Student: The target is the copper chaperone PCu(A)C from Derxia: MNRFRSLLAATLAAGLLAALPAARAQIRTHAPDPATGAGAAVSVEDAWVRATVPGQSATGAFLRITSPVPAKLVGVSSAIAASTDLHESVEEGGMKKMRPVAALDLPAGKTVSLAPGGWHVMFTGLKAPVTEGATVPLTLVIDDGKTRRNIEVNAQVRALTTPADGGHMQHQH

The starting design is a 64-residue minibinder: SAFEEFLRRVIAKIENPEERAAAEKILEKYVREGKVKGEKGPTPEQEFSAEYILDKARQKAKNQ

A model of the two together, with the target as the first chain:
């Protein structure tokens, strides 16, 4: 119904002609430049950091990330802490433990979740309290096998008591 | 202990009274079991264990 109009004339004649000259340029253009496939290729959603209480020296960041191509999250950094690393929580002997992770696989087209109780960014040696309502800049380093690039994310600081998976039953889905 | 005091500060931030009460019971159990001893402040791993307590408290509150 709607598309009849688009059908044709316009696309065929004008678009093609303009596209050709610019298509040489277009091979250029559509590549999102800078942000280029870089920024456009990987998406990060729902990034947040857990607020701290007085005396706390570490906290975590959580997010969801999707890469359209096979890639790896190979690094994380932020100015809020002396050290920033990837970790995962694992169960050992009926207890939760944490272990460092060098890289996290990002299968093509699949959303990978960093959530409480699973994979997470760990900030150690916090330079100042992390206050609910603030924003934490976080840099993610993505390696797709050809290039390595940085993705800048602004994570929202949420309450210390924020539930795993935002109050969802973490074991269900 | 400093770890116990840290956990009490976390629990005090819980707004839902049923969840807070459940978390307090879990802390009391940890105190009885000697799991919160120590003169020094909590390690980063211990600071993260607060999330585990919060999740357990929420599960208990939901099941009641």

How does it sit?

Tutor: Mostly on its third helix. Binder F48 rests against target T59, G60, M98, H120 and M122, while binder E47 hydrogen-bonds to target S57 and A58. The first helix meets the target loop from V53 to Q56. All structures and binding changes here come from a model's assessment of each variant's interface, not from measurement.

Student: Binder E47 also lies against target Q56. What does the mutation E47->D do?

Tutor: Predicted affinity falls, and the model cannot place the binder reliably. Aspartate keeps the charge but is one carbon shorter, so it probably cannot reach the same hydrogen bonds.

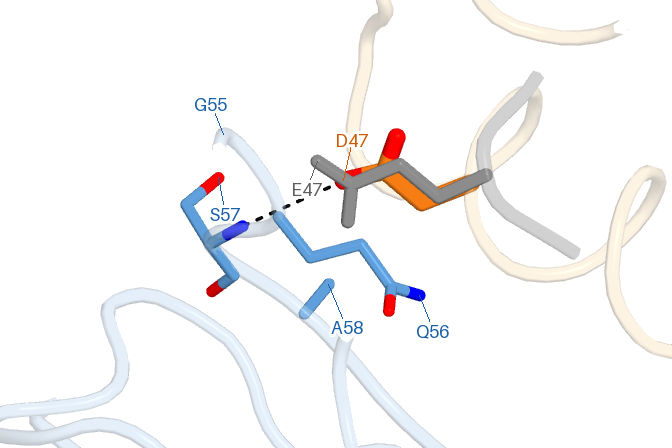
E47->D, with the old side chain gray, the new one orange, and target G55, Q56, S57 and A58 blue. In every panel, a dashed line is a polar contact in that particular model; only those that persist from model to model count as bonds in the text.

Student: What about E51->G, where the glutamate forms a salt bridge with target R50?

Tutor: The calculation favors it, making this candidate the baseline for further mutations. Glycine has no lasting contact, and binder F48 loses target T59, so the contacts don't explain the gain.

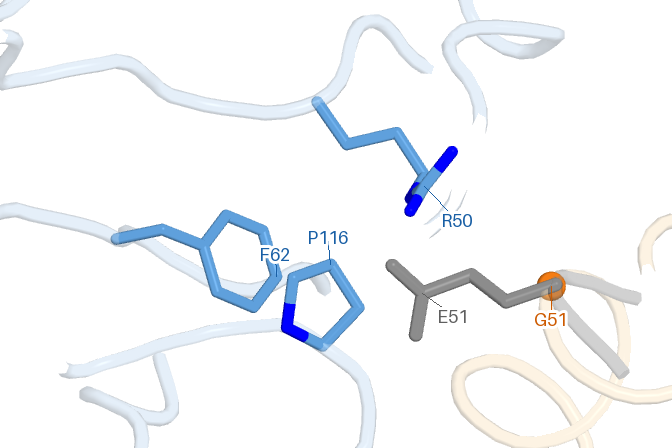
E51->G beside target R50, F62 and P116.

Student: Binder Y52 touches target K96 and hydrogen-bonds to S89 and the P116 backbone, while binder D55 bonds to target A164. How does Y52->L/D55->N fare?

Tutor: It is strongly disfavored by the calculation, with no dependable pose. Losing the ring, the charge or both could be responsible.

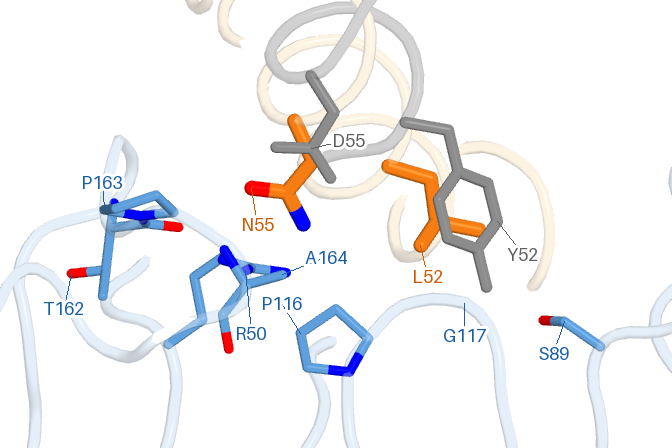
Y52->L/D55->N with target R50, S89, P116, G117 and T162 to A164.

Student: And Y52->K alone, at that spot by target S89, K96 and P116?

Tutor: It is less likely to bind, by the model, and its placement is uncertain. A flexible, positive side chain may be a poor substitute for a ring beside target K96, itself positive.

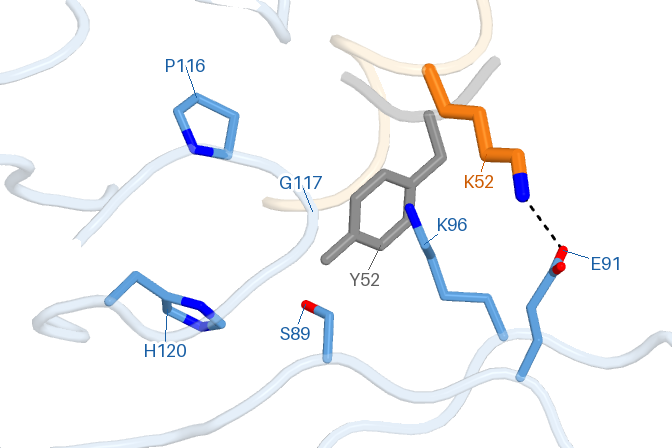
Y52->K among target S89, E91, K96, P116, G117 and H120.

Student: Take P44->F/R58->A/K62->T. The proline touches target A58 and T124, the arginine meets T161 and P163, and the lysine grazes M169.

Tutor: Predicted affinity falls sharply, and no clear pose emerges. Phenylalanine may crowd the proline's site, and alanine cannot make arginine's hydrogen bond, but the effects aren't separable here.

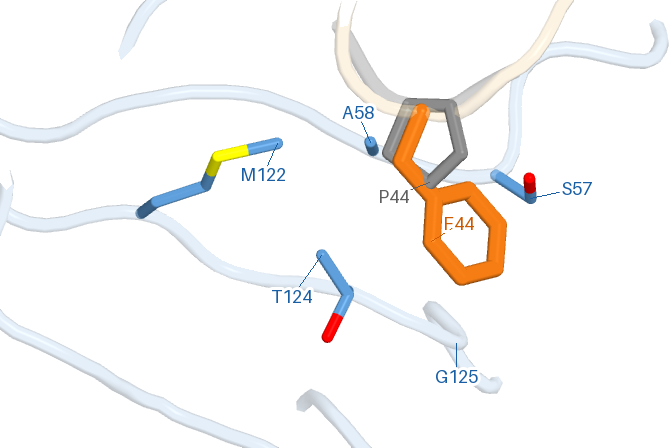
P44->F near target S57, A58, M122, T124 and G125.

Student: Binder F48 now contacts target G60, F62, M98, H120 and M122. What happens with F48->N?

Tutor: It is predicted to be harmful, leaving the binder's position unresolved. A small polar amide probably cannot cover this largely nonpolar patch on the target's strands.

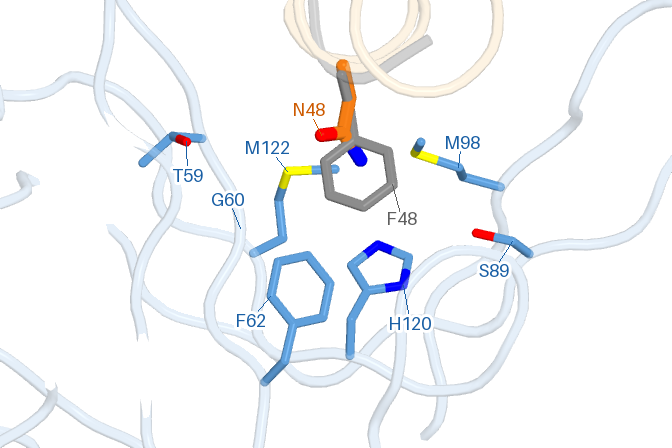
F48->N with target T59, G60, F62, S89, M98, H120 and M122.

Student: How about I14->R/K35->R/E47->D? The first two brush target T161 and M95, respectively, and the glutamate holds Q56 to A58.

Tutor: The model finds it much less likely to bind and offers no trustworthy pose. E47->D is already disfavored alone, and the loop mutations may add to the cost.

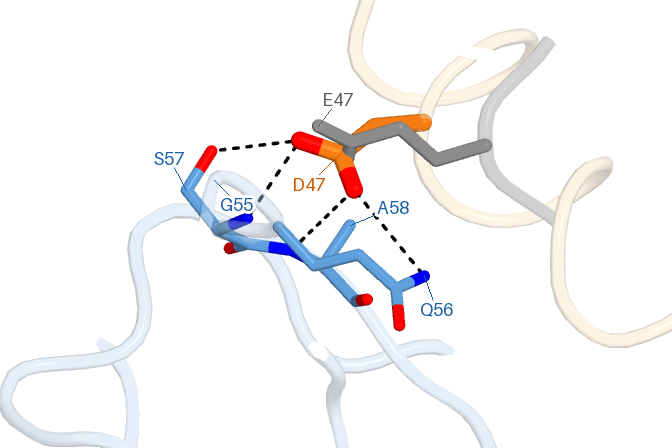
E47->D beside target G55, Q56, S57 and A58.

Student: Y52->F removes the hydroxyl from the tyrosine that meets target S89, K96 and P116. What follows?

Tutor: Predicted affinity rises, and the mutation joins the baseline. The hydrogen bonds go, but the ring lies against target K96, P116 and G117. This site seems to value a nonpolar ring above those bonds.

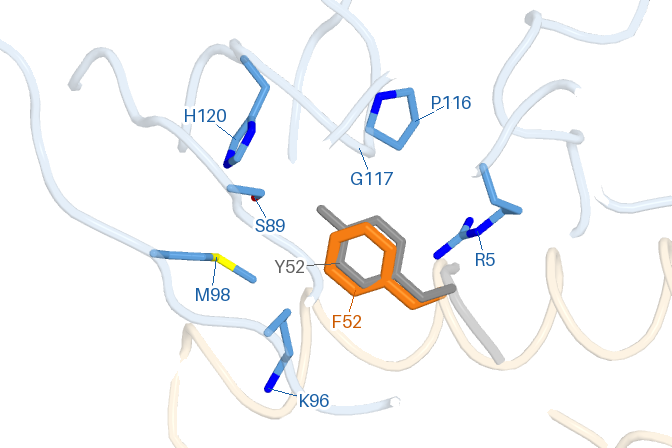
Y52->F with target residues including S89, K96, P116 and G117.

Student: What of R58->A alone? The arginine bonds to the backbone of target T161 and leans on P163.

Tutor: The calculation disfavors it. Alanine keeps no regular contact, and binder L54 loses target T161 too, suggesting that the long arginine helps hold this target loop close.

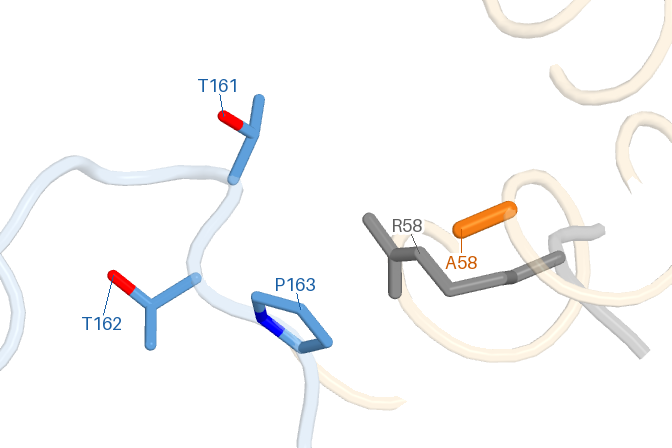
R58->A near target T161, T162 and P163.

Student: And K25->R, at a second-helix position with no persistent target contact?

Tutor: It is predicted to be harmless but no improvement, so the baseline stands. Arginine also stays clear of the target, and it preserves the charge.

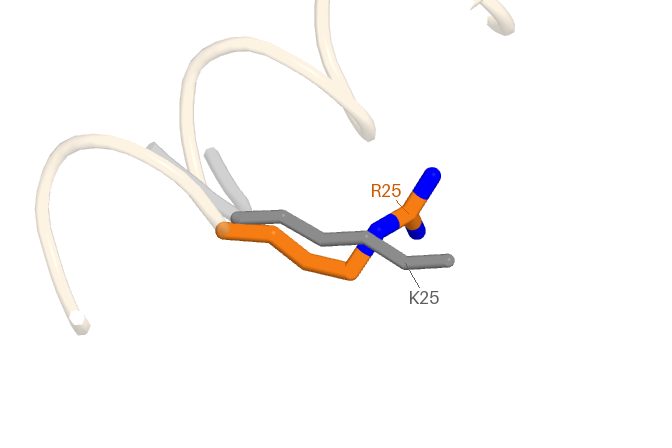
K25->R, with no target residue close enough to show.

Student: In P44->L/N63->Y, the proline sits against target A58 and T124, while the asparagine has no regular partner. How does that go?

Tutor: Predicted affinity drops steeply, and the pose becomes unreliable. Both candidates replacing P44 do badly, hinting that compact, rigid proline suits this end of the helix, though neither isolates it.

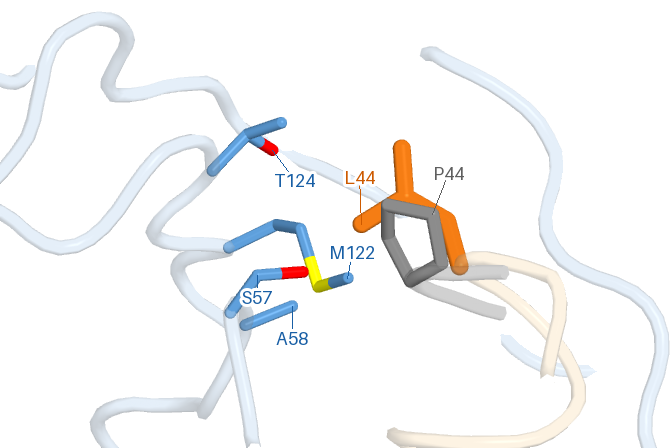
P44->L beside target S57, A58, M122 and T124.

Student: Binder A2 doesn't consistently touch the target. Does A2->E matter?

Tutor: It is predicted to be harmful. Glutamate finds no partner either, so the contacts leave this unexplained.

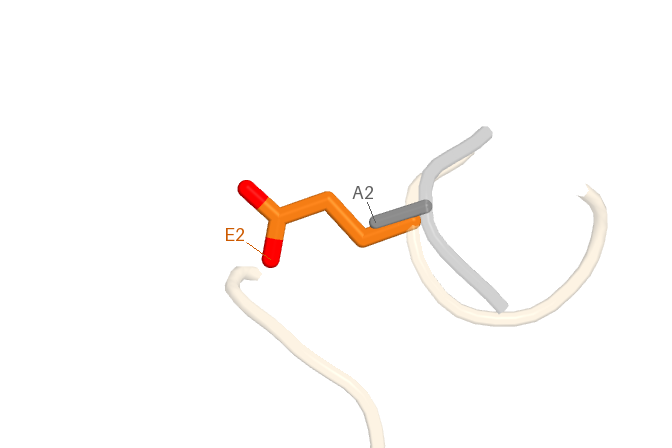
A2->E, with no target residue within drawing range.

Student: What does F48->L do where the ring covers target G60, F62, M98, H120 and M122?

Tutor: Binding becomes less likely, by the model. Leucine keeps both methionines and adds target A58 and T59, but loses G60, F62 and H120. Binder E45 gains target K97, while binder F52 loses target P116. Being hydrophobic seems insufficient without the ring's broad face.

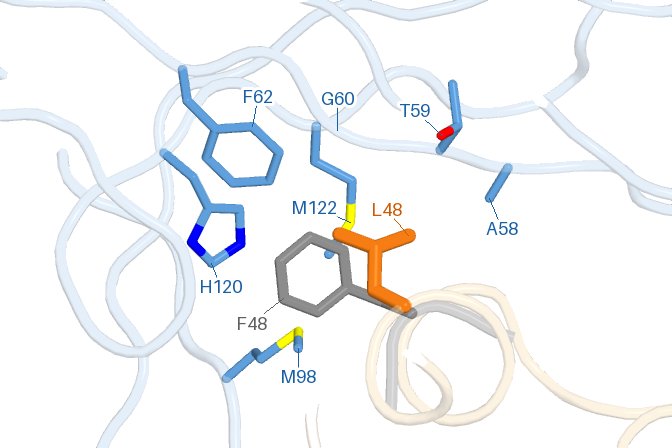
F48->L among target A58 to G60, F62, M98, H120 and M122.

Student: Consider K13->Y/E47->Q/I53->L. The lysine touches target V53 and L160, the glutamate bonds to S57 and A58, and the isoleucine has no stable contact.

Tutor: The combination is predicted to be helpful, and all three carry forward. Tyrosine rests on target V53 and P54, glutamine keeps the hydrogen bonds, and leucine remains unengaged. No single mutation earns the credit, but binder position 47 appears to need reach more than charge.

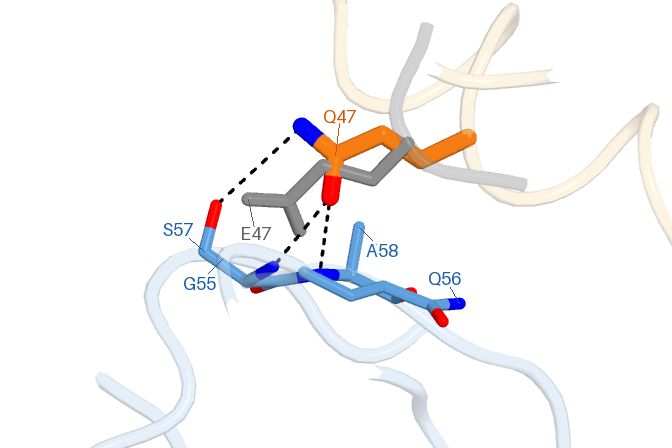
E47->Q beside target G55, Q56, S57 and A58.

Student: Binder R9 hydrogen-bonds to the backbone of target P54. What about R9->M?

Tutor: Predicted affinity is about level, so R9 stays. Methionine lies against target V53 and P54, while binder Y13 loses target P54 and binder L54 loses target L160. The gains and losses may cancel.

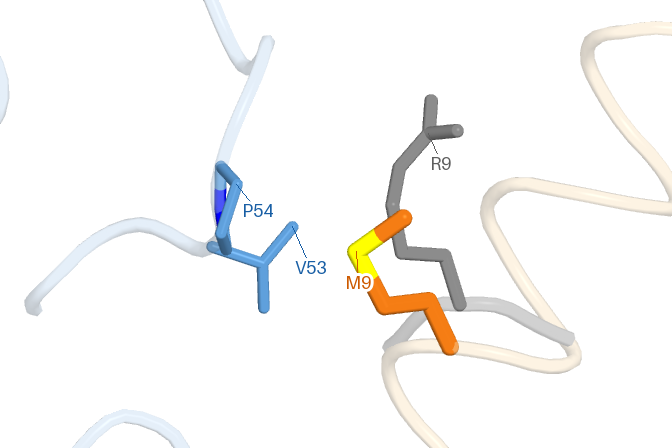
R9->M near target V53 and P54.

Student: And E45->W/F48->N/D55->R? The glutamate bonds to target M98's backbone, the ring covers the patch around M122, and the aspartate now pairs with target R50.

Tutor: The calculation strongly disfavors it, and the binder shifts. Tryptophan touches target M98 without the bond, asparagine keeps only M122, and arginine has no partner. Binder K35 and F52 also lose target G93 and K96, respectively. Lost packing and repulsion from target R50 may both contribute.

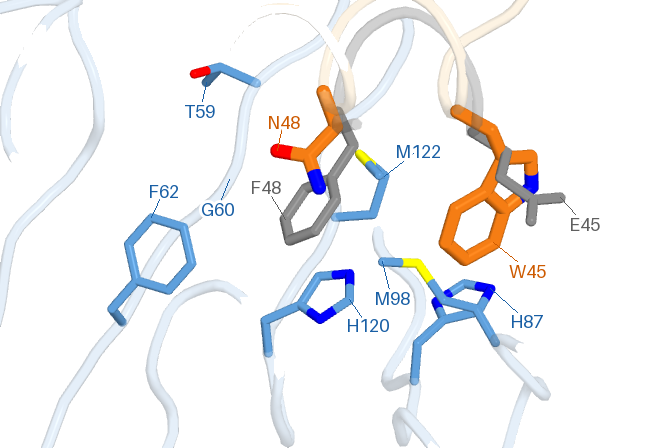
E45->W/F48->N with target T59, G60, F62, H87, M98, H120 and M122.

Student: How does Y13->F/F52->H compare? The tyrosine contacts target V53 and P54, and the phenylalanine contacts K96.

Tutor: Predicted affinity falls. Both new rings keep those partners, and binder F13 adds target L160, so the contacts give no clear reason. Histidine's polarity or the missing hydroxyl could matter.

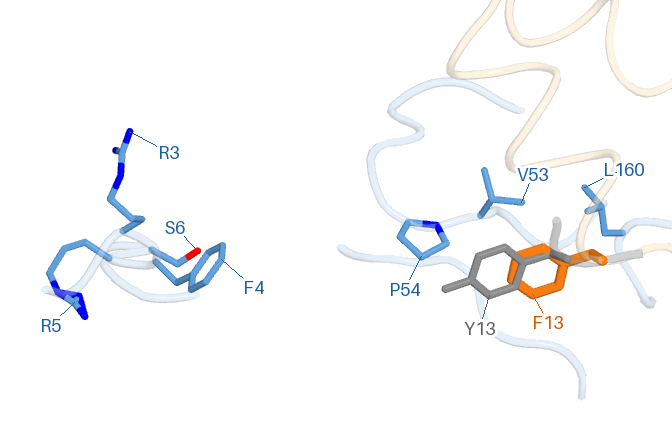
Y13->F with target residues including V53, P54 and L160.

Student: What does F48->N do on this baseline, with the ring still on target G60, F62, M98, H120 and M122?

Tutor: It is predicted to be very harmful. Asparagine touches target T59, M98 and M122 and bonds to the G60 backbone, but loses F62 and H120. That hydrogen bond apparently cannot replace aromatic packing.

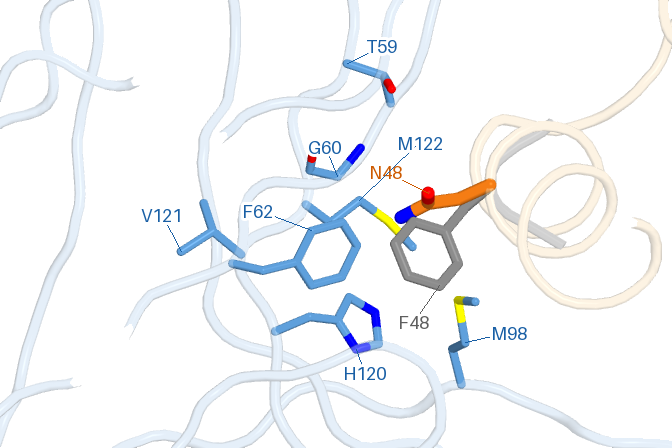
F48->N among target T59, G60, F62, M98 and H120 to M122.

Student: And A12->S/E15->K? The alanine has no lasting contact, and the glutamate only skims target T161 and A164.

Tutor: The pair is favored by the calculation and is kept. Serine stays unengaged, while lysine forms a salt bridge with target E132. Binder E19 gains target T161, and binder K35 loses its bond to target G93. The new charge pair is a plausible cause, though it isn't tested alone.

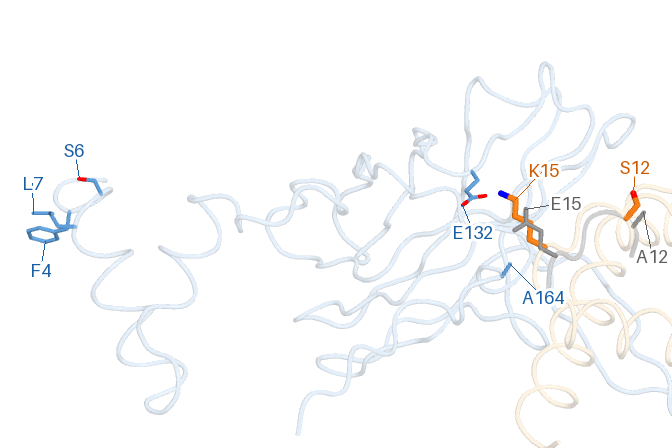
A12->S/E15->K with target residues including E132 and A164.

Student: Which design is best overall?

Tutor: That candidate, carrying A12->S/K13->Y/E15->K/E47->Q/E51->G/Y52->F/I53->L: SAFEEFLRRVISYIKNPEERAAAEKILEKYVREGKVKGEKGPTPEQQFSAGFLLDKARQKAKNQ

Its predicted binding is far better than the start's, and its interface is modelled with confidence.

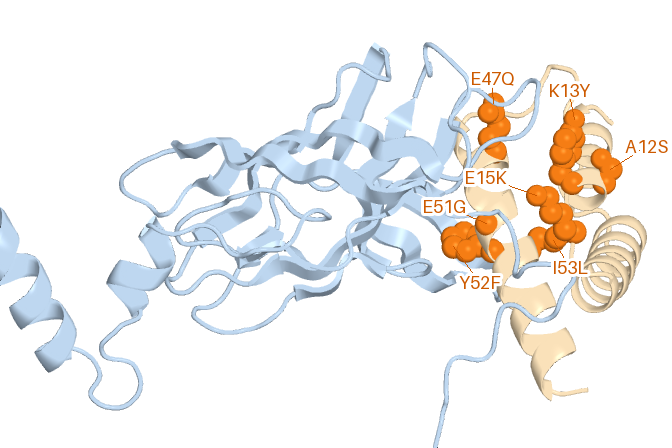
The final complex, with the target pale blue, the binder pale orange and side chains that differ from the start as orange spheres.

Student: So what does this target want from a binder?

Tutor: The predictions favor a helix presenting phenylalanine at binder position 48 to target F62, M98, H120 and M122, and another at 52 beside target K96. They favor glutamine or glutamate at 47, long enough to bond with target S57 and A58, glycine over glutamate at 51, and arginine at 58 against the target loop around T162. With less certainty, since the evidence comes from combined mutations, they support binder P44, binder Y13 on target V53 and P54, and salt bridges from binder K15 and D55 to target E132 and R50, respectively.

They argue against shortening binder residues 47 or 58, replacing the ring at 48 with leucine or asparagine, and putting lysine at 52 or glutamate at 2.